The target was a bacterial BolA family transcriptional regulator.

Target sequence: MTFGEIRERIERELGEGTKAHIEGMPGVTADHVQGLIVSPQFEGKTMIACHRMVMQLFNTEIASNELHAFTFKTFTPEQYEQQFQQISVPGKG

Starting minibinder sequence: NSKHSPGESIAFYKQFLKSMLVELEDLLERPEADPEHAMEFGEGIMEEIEDAEELVEEENGSEEERREIQELKEWAEELIERVKARMAQ

Co-folded model of the target and the binder:
């Protein structure tokens, strides 16, 4: 699967407001796909449920060995802001 | 539904568990992470590992498949010990 195909499936299937960033890991000798997924659908869910929601979208590709090294992190929009953007209420936005 | 039937293969569990353990490890590297939430996550991962172990036995999984699940279990146990240490601080 291409990175774009992985991203598009995640964003389509998990619904409105979902953003996925999919990339390879440079310097690793095996095929290694890493994802960062932000979705309002993760709010109020356990992290187990969030990982299952995403991973189950790829059952066919996992079974066919087309996808065999995919890891990812899940964030609510609030967690994503804390992780990758400092909260800037006054001034810089 | 058809998308549920193949979702619990041994291959699925291997990817599913690994992805969650990477995230649990990442949480432990952040001082702001809530250790109670990390512990809940780790306990959930252990429950999924138990399900994976049952599946391997039911399907007479290969020695390689059994070793792979065992390695993930050991990794999970190690991370859970780190969560416990964080909670004691």
């Amino acid at each position: 699967m291409t990175f774009g195909e992985i991203r598009e499936r995640i964003e389509r299937e998990l619904g409105e407001g979902t953003k996925a960033h999919i990339e390879g890991m440079p310097g690793v000798t095996a095929d290694h796909v890493q994802g960062l997924i932000v979705s309002p659908q993760f709010e109020g869910k356990t992290m187990i449920a969030c990982h299952r929601m995403v991973m189950q979208l790829f059952n066919t590709e996992i079974a066919s060995n087309e996808l065999h090294a995919f890891t990812f992190k899940t964030f609510t929009p609030e967690q994503y802001e804390q992780q990758f953007q400092q909260i800037s209420v006054p001034g810089k936005g | 539904n058809s998308k549920h039937s193949p979702g619990e293969s041994i291959a699925f569990y291997k990817q599913f568990l690994k992805s969650m353990l990477v995230e649990l490890e990442d949480l432990l590297e952040r001082p702001e992470a809530d250790p109670e939430h990390a512990m809940e996550f780790g306990e959930g991962i252990m429950e999924e590992i138990e399900d994976a172990e049952e599946l391997v036995e039911e399907e007479n999984g290969s020695e390689e498949e059994r070793r792979e699940i065992q390695e993930l279990k050991e990794w999970a146990e190690e991370l859970i010990e780190r969560v416990k240490a964080r909670m004691a601080q």

Every structure and every effect on binding described here came from computation, and none was measured in an experiment.

The first candidate made three mutations in the binder, Met20→Arg, Ile45→Leu and Glu48→Ile, and the result was a large predicted loss of binding. It could not be placed reliably on the target, so we had only the old contacts to go on. Met20 had rested against target Ile48 and His51, Ile45 had grazed target Ile48, and Glu48 had formed a salt bridge with target Arg52. Putting a charge into a nonpolar contact and removing a salt bridge could both have hurt. The starting design remained the baseline.

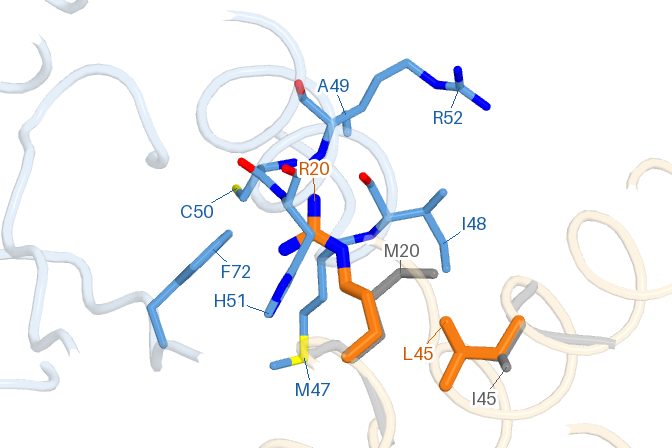
Met20→Arg and Ile45→Leu are overlaid on the earlier design's pose near target Ile48 and His51, with old side chains in gray, new ones in orange and target residues in blue. Throughout, dashed lines are the polar contacts of just the one model drawn; some don't hold up in repeat predictions, and the text doesn't count them.

Next came Glu48→Asn alone, which was predicted to diminish binding. In the binder's second helix, glutamate had both packed against target Ile48 and paired with the positive charge of target Arg52. The shorter, neutral asparagine offered only a hydrogen bond to that arginine. This was probably a poor exchange, even with a new salt bridge between binder Glu23 and target Lys73.

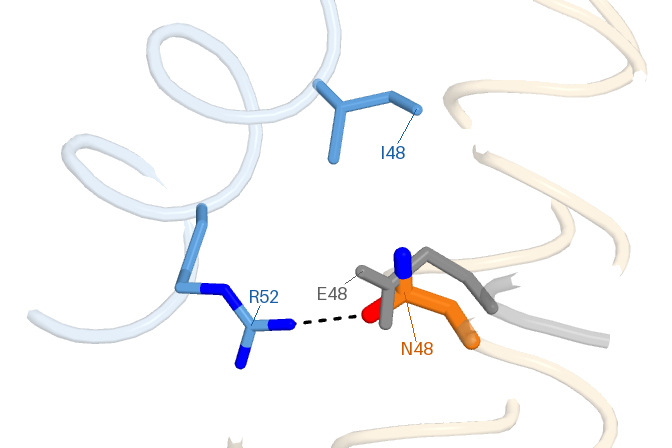
Glu48→Asn is shown with target Ile48 and Arg52.

Phe16→Glu, in the binder's first helix, brought a large predicted loss. The phenylalanine had lain against target His51 and Arg52. Glutamate made a salt bridge with the arginine but let go of the histidine. Apparently an ion pair could not make up for the missing nonpolar cover on this target helix.

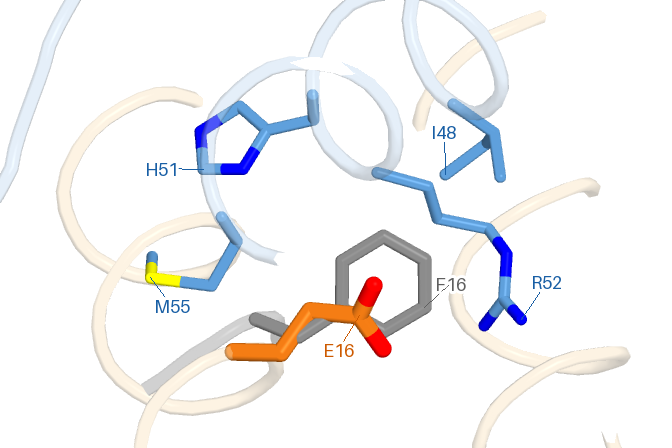
Phe16→Glu is shown with target His51, Arg52 and Met55.

One helical turn earlier, Phe12→Leu was predicted to diminish binding sharply. The aromatic ring had packed against target Met55 and Gln56, while leucine reached target Ile62 instead. Both side chains are hydrophobic, so the difference probably lay in size and shape.

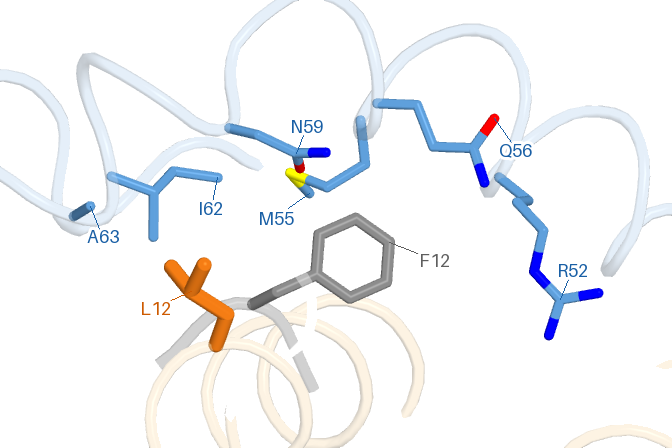
Phe12→Leu is shown with target Met55, Gln56 and Ile62.

With Met20→Pro, we saw a predicted loss of binding. The contacts did not explain it: proline still met target Ile48 and His51, and binder Tyr13 and Phe16 even picked up new interactions. Proline lacks a backbone amide hydrogen, however, and may have strained the first helix.

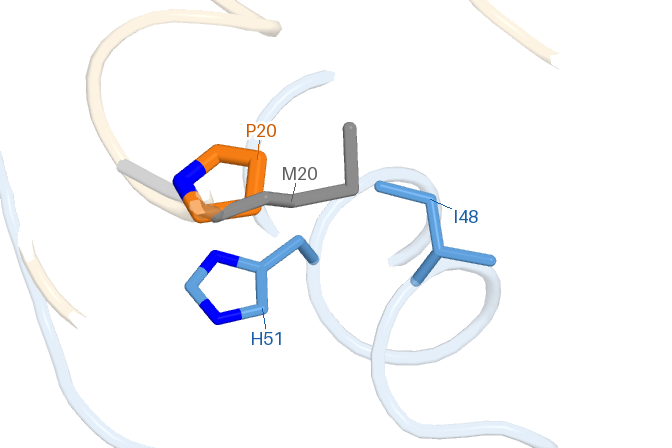
Met20→Pro is shown with target Ile48 and His51.

The candidate carrying Gln15→Met was predicted to boost binding. From the first helix, glutamine had packed against target Met55, Ile62 and His68, and had hydrogen-bonded to the backbone of target His68 and Phe70. Methionine gave up those bonds, kept the packing and extended it to target Leu67 and Phe70. These largely hydrophobic surroundings seemed to suit a flexible, nonpolar side chain better than an amide. This candidate became the baseline.

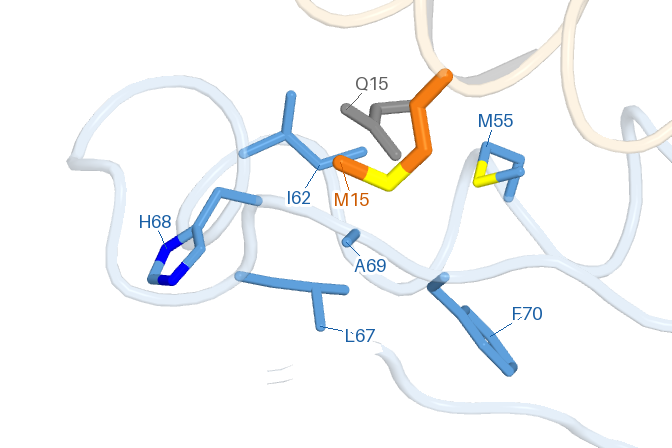
Gln15→Met is shown with target Met55, Ile62, Leu67, His68 and Phe70.

On that background, Pro6→Leu, Phe16→Met and Phe41→Gln together produced a predicted loss. Loop position 6 only brushed target Asn59, before and after. Met16 kept the old contacts and added target Met55. In the second helix, though, Gln41 lost the phenylalanine's contact with target Ile48, and binder Leu27 and His37 came away from target Met47. Thinner packing there was a plausible cause, but no mutation was tested separately.

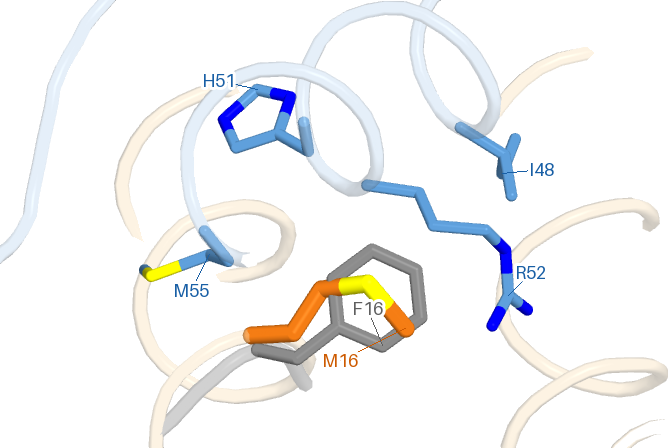
Phe16→Met is shown with target His51, Arg52 and Met55.

Phe12→Leu then returned, now alongside Met15, and again gave a large predicted loss. This time leucine touched target Met55 as well as Ile62, but it still missed target Gln56. Keeping the methionine contact was evidently not enough to replace the ring.

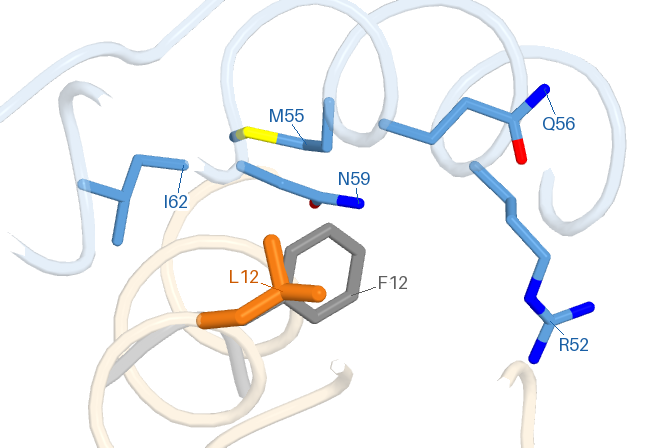
Phe12→Leu is shown with target Met55, Gln56 and Ile62.

For Phe12→Thr, the prediction was a steep loss of binding. Threonine hydrogen-bonded to target Asn59 and touched target Ile62, but abandoned target Met55 and Gln56. A small polar side chain presumably left bare much of the surface that phenylalanine had covered.

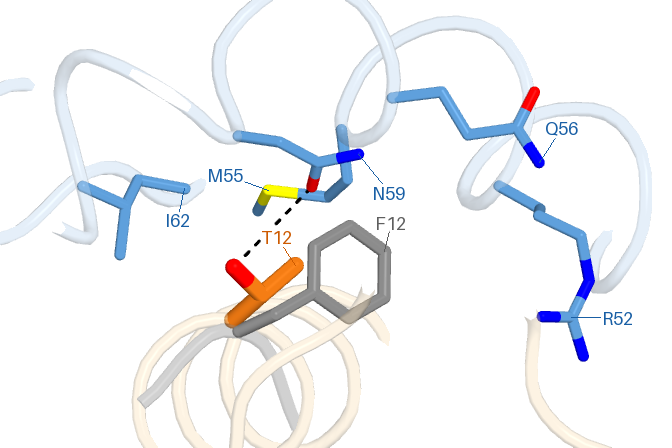
Phe12→Thr is shown with target Met55, Gln56, Asn59 and Ile62.

Met20→Phe was predicted to diminish binding. The ring met the same target residues as methionine had, Ile48 and His51, but its neighbors changed. Binder Ser19 lost its hydrogen bond to target His51 and its contact with target Thr71, and binder Met15 slipped off target Leu67. Although some packing appeared elsewhere, the rigid ring may have nudged the helix out of its favored seat.

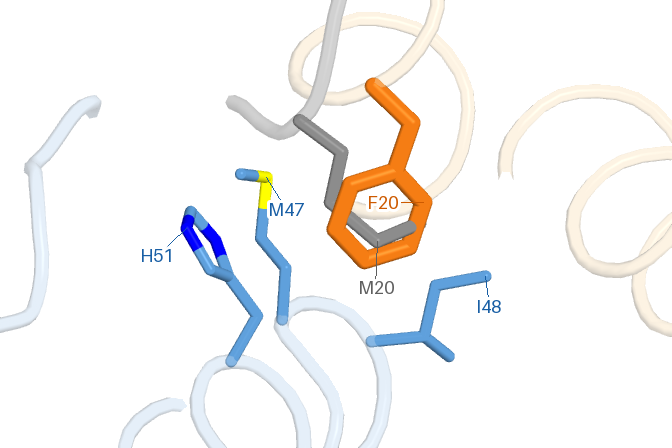
Met20→Phe is shown with target Met47, Ile48 and His51.

The next candidate combined Ser5→Gln, Phe16→Leu and Glu23→Trp, for a predicted gain in binding. Gln5, in the opening loop, barely reached the target. Leu16 kept target His51 and Arg52 and added target Met55. The broadest change came at position 23 in the first helix, where glutamate had packed against target Met47 and Lys73 and hydrogen-bonded to target His51. Tryptophan gave up that bond but spread across all of those residues and on to target Thr74 and Phe75.

A broad ring spanning the target's helix and strand was an attractive explanation, though the individual contributions were never separated. All three mutations were carried into the new baseline.

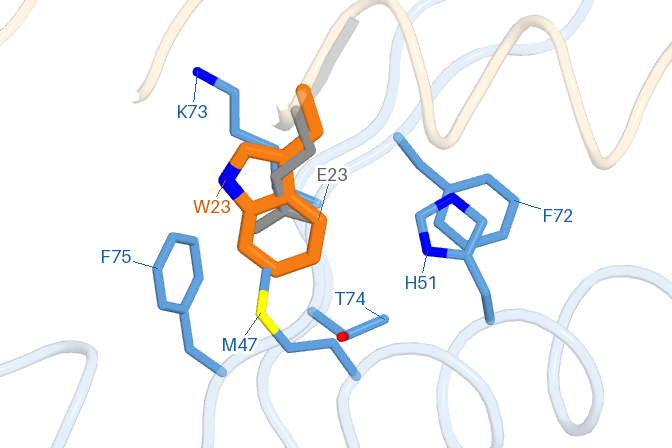
Glu23→Trp is shown with target Met47, His51, Lys73, Thr74 and Phe75.

A large predicted loss followed from Glu8→Ser, Phe12→Leu and Leu16→Phe. No dependable model of the complex emerged. In the baseline, Glu8 had formed a salt bridge from the opening loop to target Arg52, and Phe12 had covered target Met55, Gln56 and Ile62. Leucine at position 12 was the natural suspect, given its earlier results, but the lost charge or the restored Phe16 could have contributed.

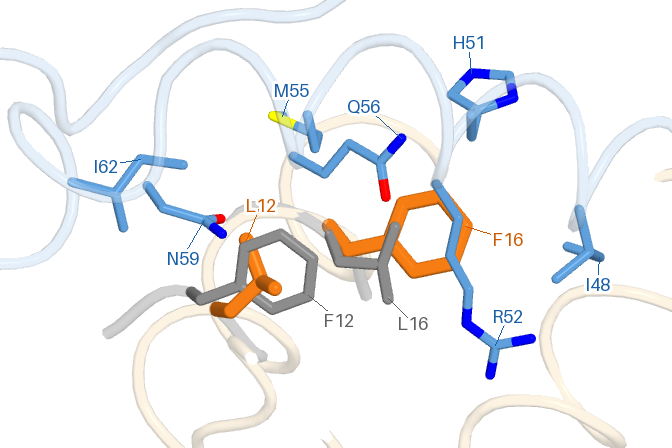
Leu16→Phe and Phe12→Leu are shown with target His51, Arg52, Met55, Gln56 and Ile62.

Glu8→Gln, Leu27→Phe and Gly44→Arg were together predicted to diminish binding severely. Here too, the binder's position on the target was uncertain. Glutamine removed the charge that had paired with target Arg52. The other mutations added bulk where Leu27 had only skimmed target Met47 and Gly44 had skimmed target Ile48. Crowding was therefore another possibility, and we could not tell the causes apart.

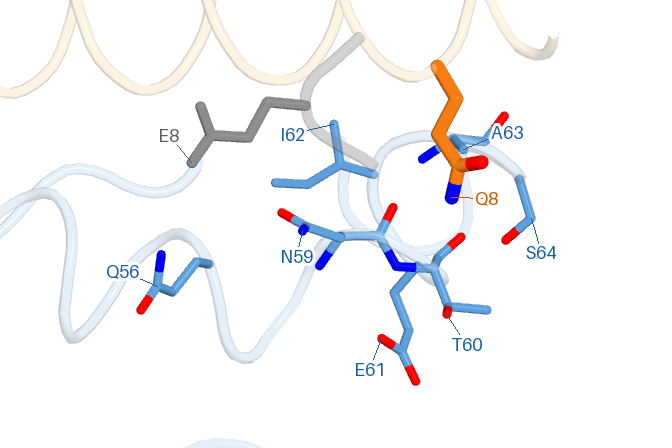
Glu8→Gln is overlaid on the earlier design's pose, with target Gln56, Asn59 and Ile62 among the residues drawn.

Pro6→Glu left predicted binding essentially unchanged. Either residue made only glancing contact with target Asn59, so this loop position seemed to have little stake in the interface. The baseline kept its proline.

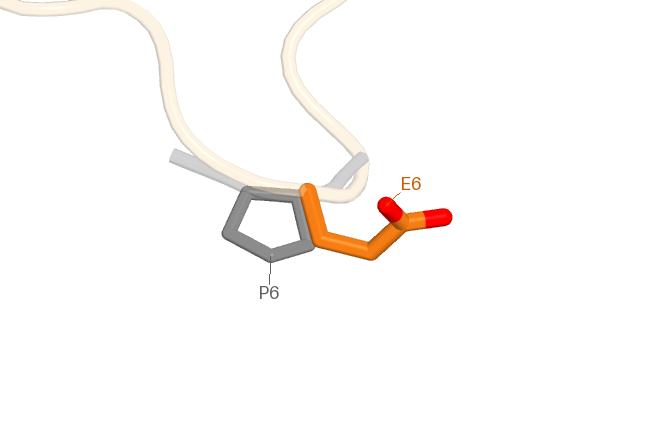
Pro6→Glu is shown, with no target residue close enough to be drawn.

When Glu8→His, Phe12→Leu and Lys18→Arg were combined, the predicted loss was large. His8 still touched target Arg52, but with a hydrogen bond in place of the salt bridge. Leu12 held on to target Met55 while losing Gln56 and Ile62. In the first helix, Arg18 lost the lysine's faint contact with target His32 and Thr71. The outcome fit the pattern at position 12, though the other mutations may have added to it.

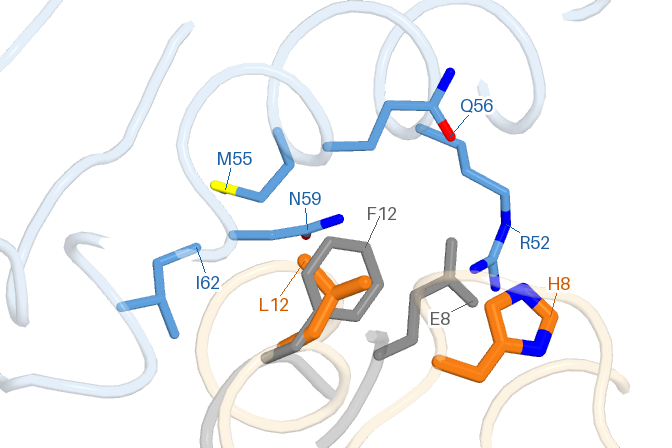
Phe12→Leu and Glu8→His are shown with target Arg52, Met55, Gln56 and Ile62.

Phe12→Ile by itself was predicted to diminish binding greatly. Isoleucine packed against target Asn59 and Ile62, leaving target Met55 and Gln56, and binder His37 lost touch with target Met47. Like leucine and threonine, it apparently could not reproduce the reach and flat face of the ring.

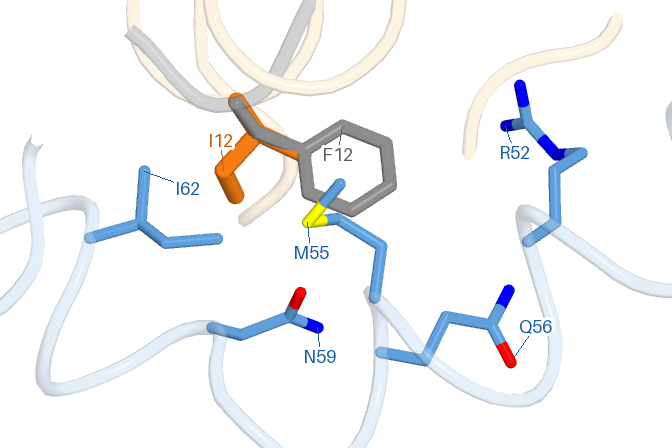
Phe12→Ile is shown with target Met55, Gln56, Asn59 and Ile62.

Lys14→Arg made no real difference to predicted binding. The lysine, in the first helix, had no lasting contact with the target, whereas arginine hydrogen-bonded to the backbone of target His68. Such a bond may merely have replaced one to water, and the mutation was not kept.

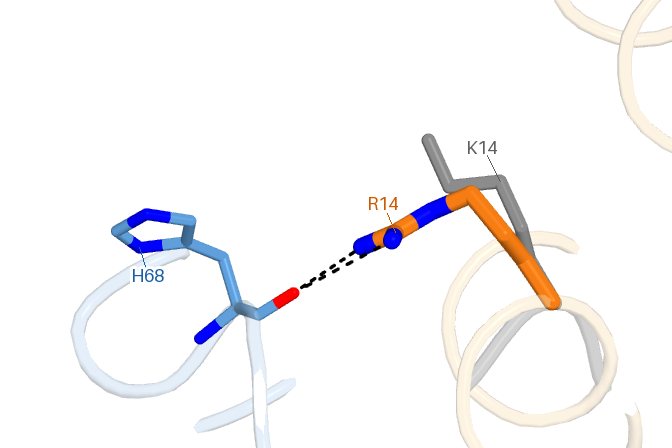
Lys14→Arg is shown with target His68.

The combination of Asn1→Leu, Phe41→Met and Glu48→Thr gave a predicted loss. Position 1 lost only a faint contact with target Ala49 and Arg52. Met41 kept target Met47 but released target Ile48, while Thr48 barely reached that isoleucine and lost the salt bridge to target Arg52. The second helix thus seemed to loosen its hold, echoing earlier candidates mutated at positions 41 and 48, although the blame could not be divided.

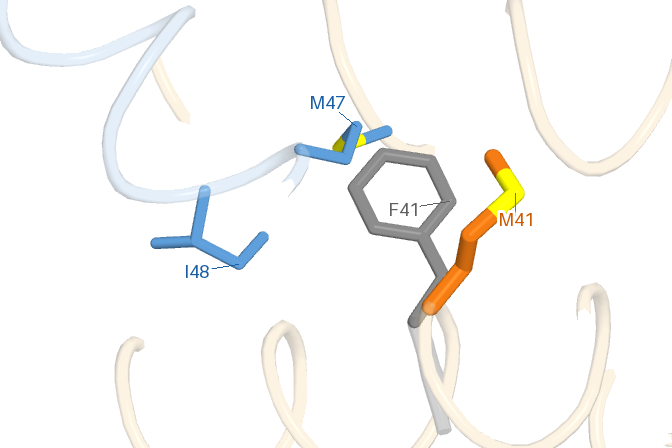
Phe41→Met is shown with target Met47 and Ile48.

With Met46→Arg, predicted binding stayed about level. Neither side chain made a persistent contact from this spot in the second helix, which probably explained why the new charge mattered so little. The baseline stood.

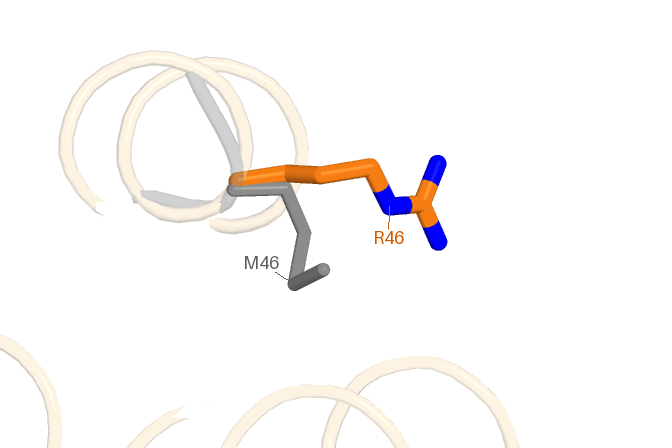
Met46→Arg is shown, with no target residue near enough to be drawn.

The best design overall was therefore the one carrying Ser5→Gln, Gln15→Met, Phe16→Leu and Glu23→Trp. It was predicted to bind better than the starting design, and its interface was modelled with confidence.

Final sequence: NSKHQPGESIAFYKMLLKSMLVWLEDLLERPEADPEHAMEFGEGIMEEIEDAEELVEEENGSEEERREIQELKEWAEELIERVKARMAQ

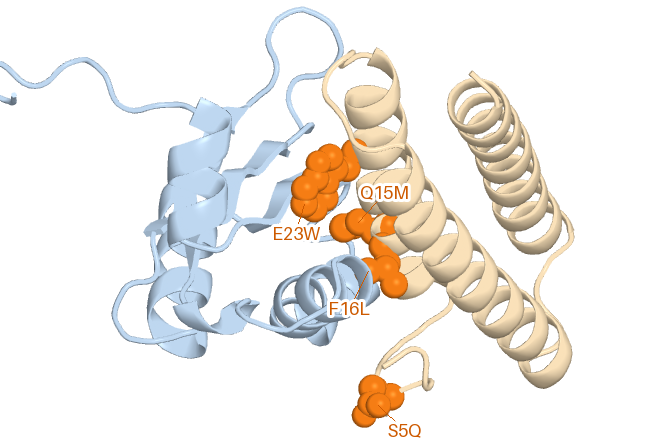
The whole final complex is shown with the target in pale blue, the binder in pale orange and the side chains that differ from the start as orange spheres.

So what did this target want from a binder? The predictions favored a mostly nonpolar face along the binder's first helix. Position 12 called for phenylalanine over target Met55, Gln56 and Ile62, and position 15 for methionine among target Met55, Ile62, Leu67, His68 and Phe70. Position 16 suited a nonpolar side chain against target His51 and Arg52, and position 20 suited the flexible methionine against target Ile48 and His51. Tryptophan at position 23 reached from target Met47 to Phe75, though it was favored only as part of a combination with Gln5 and Leu16.

Around that face, binder Ser19 hydrogen-bonded to target His51 and the backbone of target Phe72, and binder Asp26 paired with target Lys73. Binder Glu8 and Glu48 both formed salt bridges with target Arg52, while binder Phe41 covered target Met47 and Ile48. Of these supporting residues, only Glu48 was mutated alone, and the prediction favored keeping it.

The predictions argued against smaller side chains at position 12, glutamate at 16, and proline or phenylalanine at 20. More tentatively, they argued against giving up the acid at position 8 or the ring at 41. Single mutations at positions 6, 14 and 46 changed little. Above all, the predictions favored well-fitted nonpolar packing, and a new hydrogen bond or salt bridge never made up for losing it.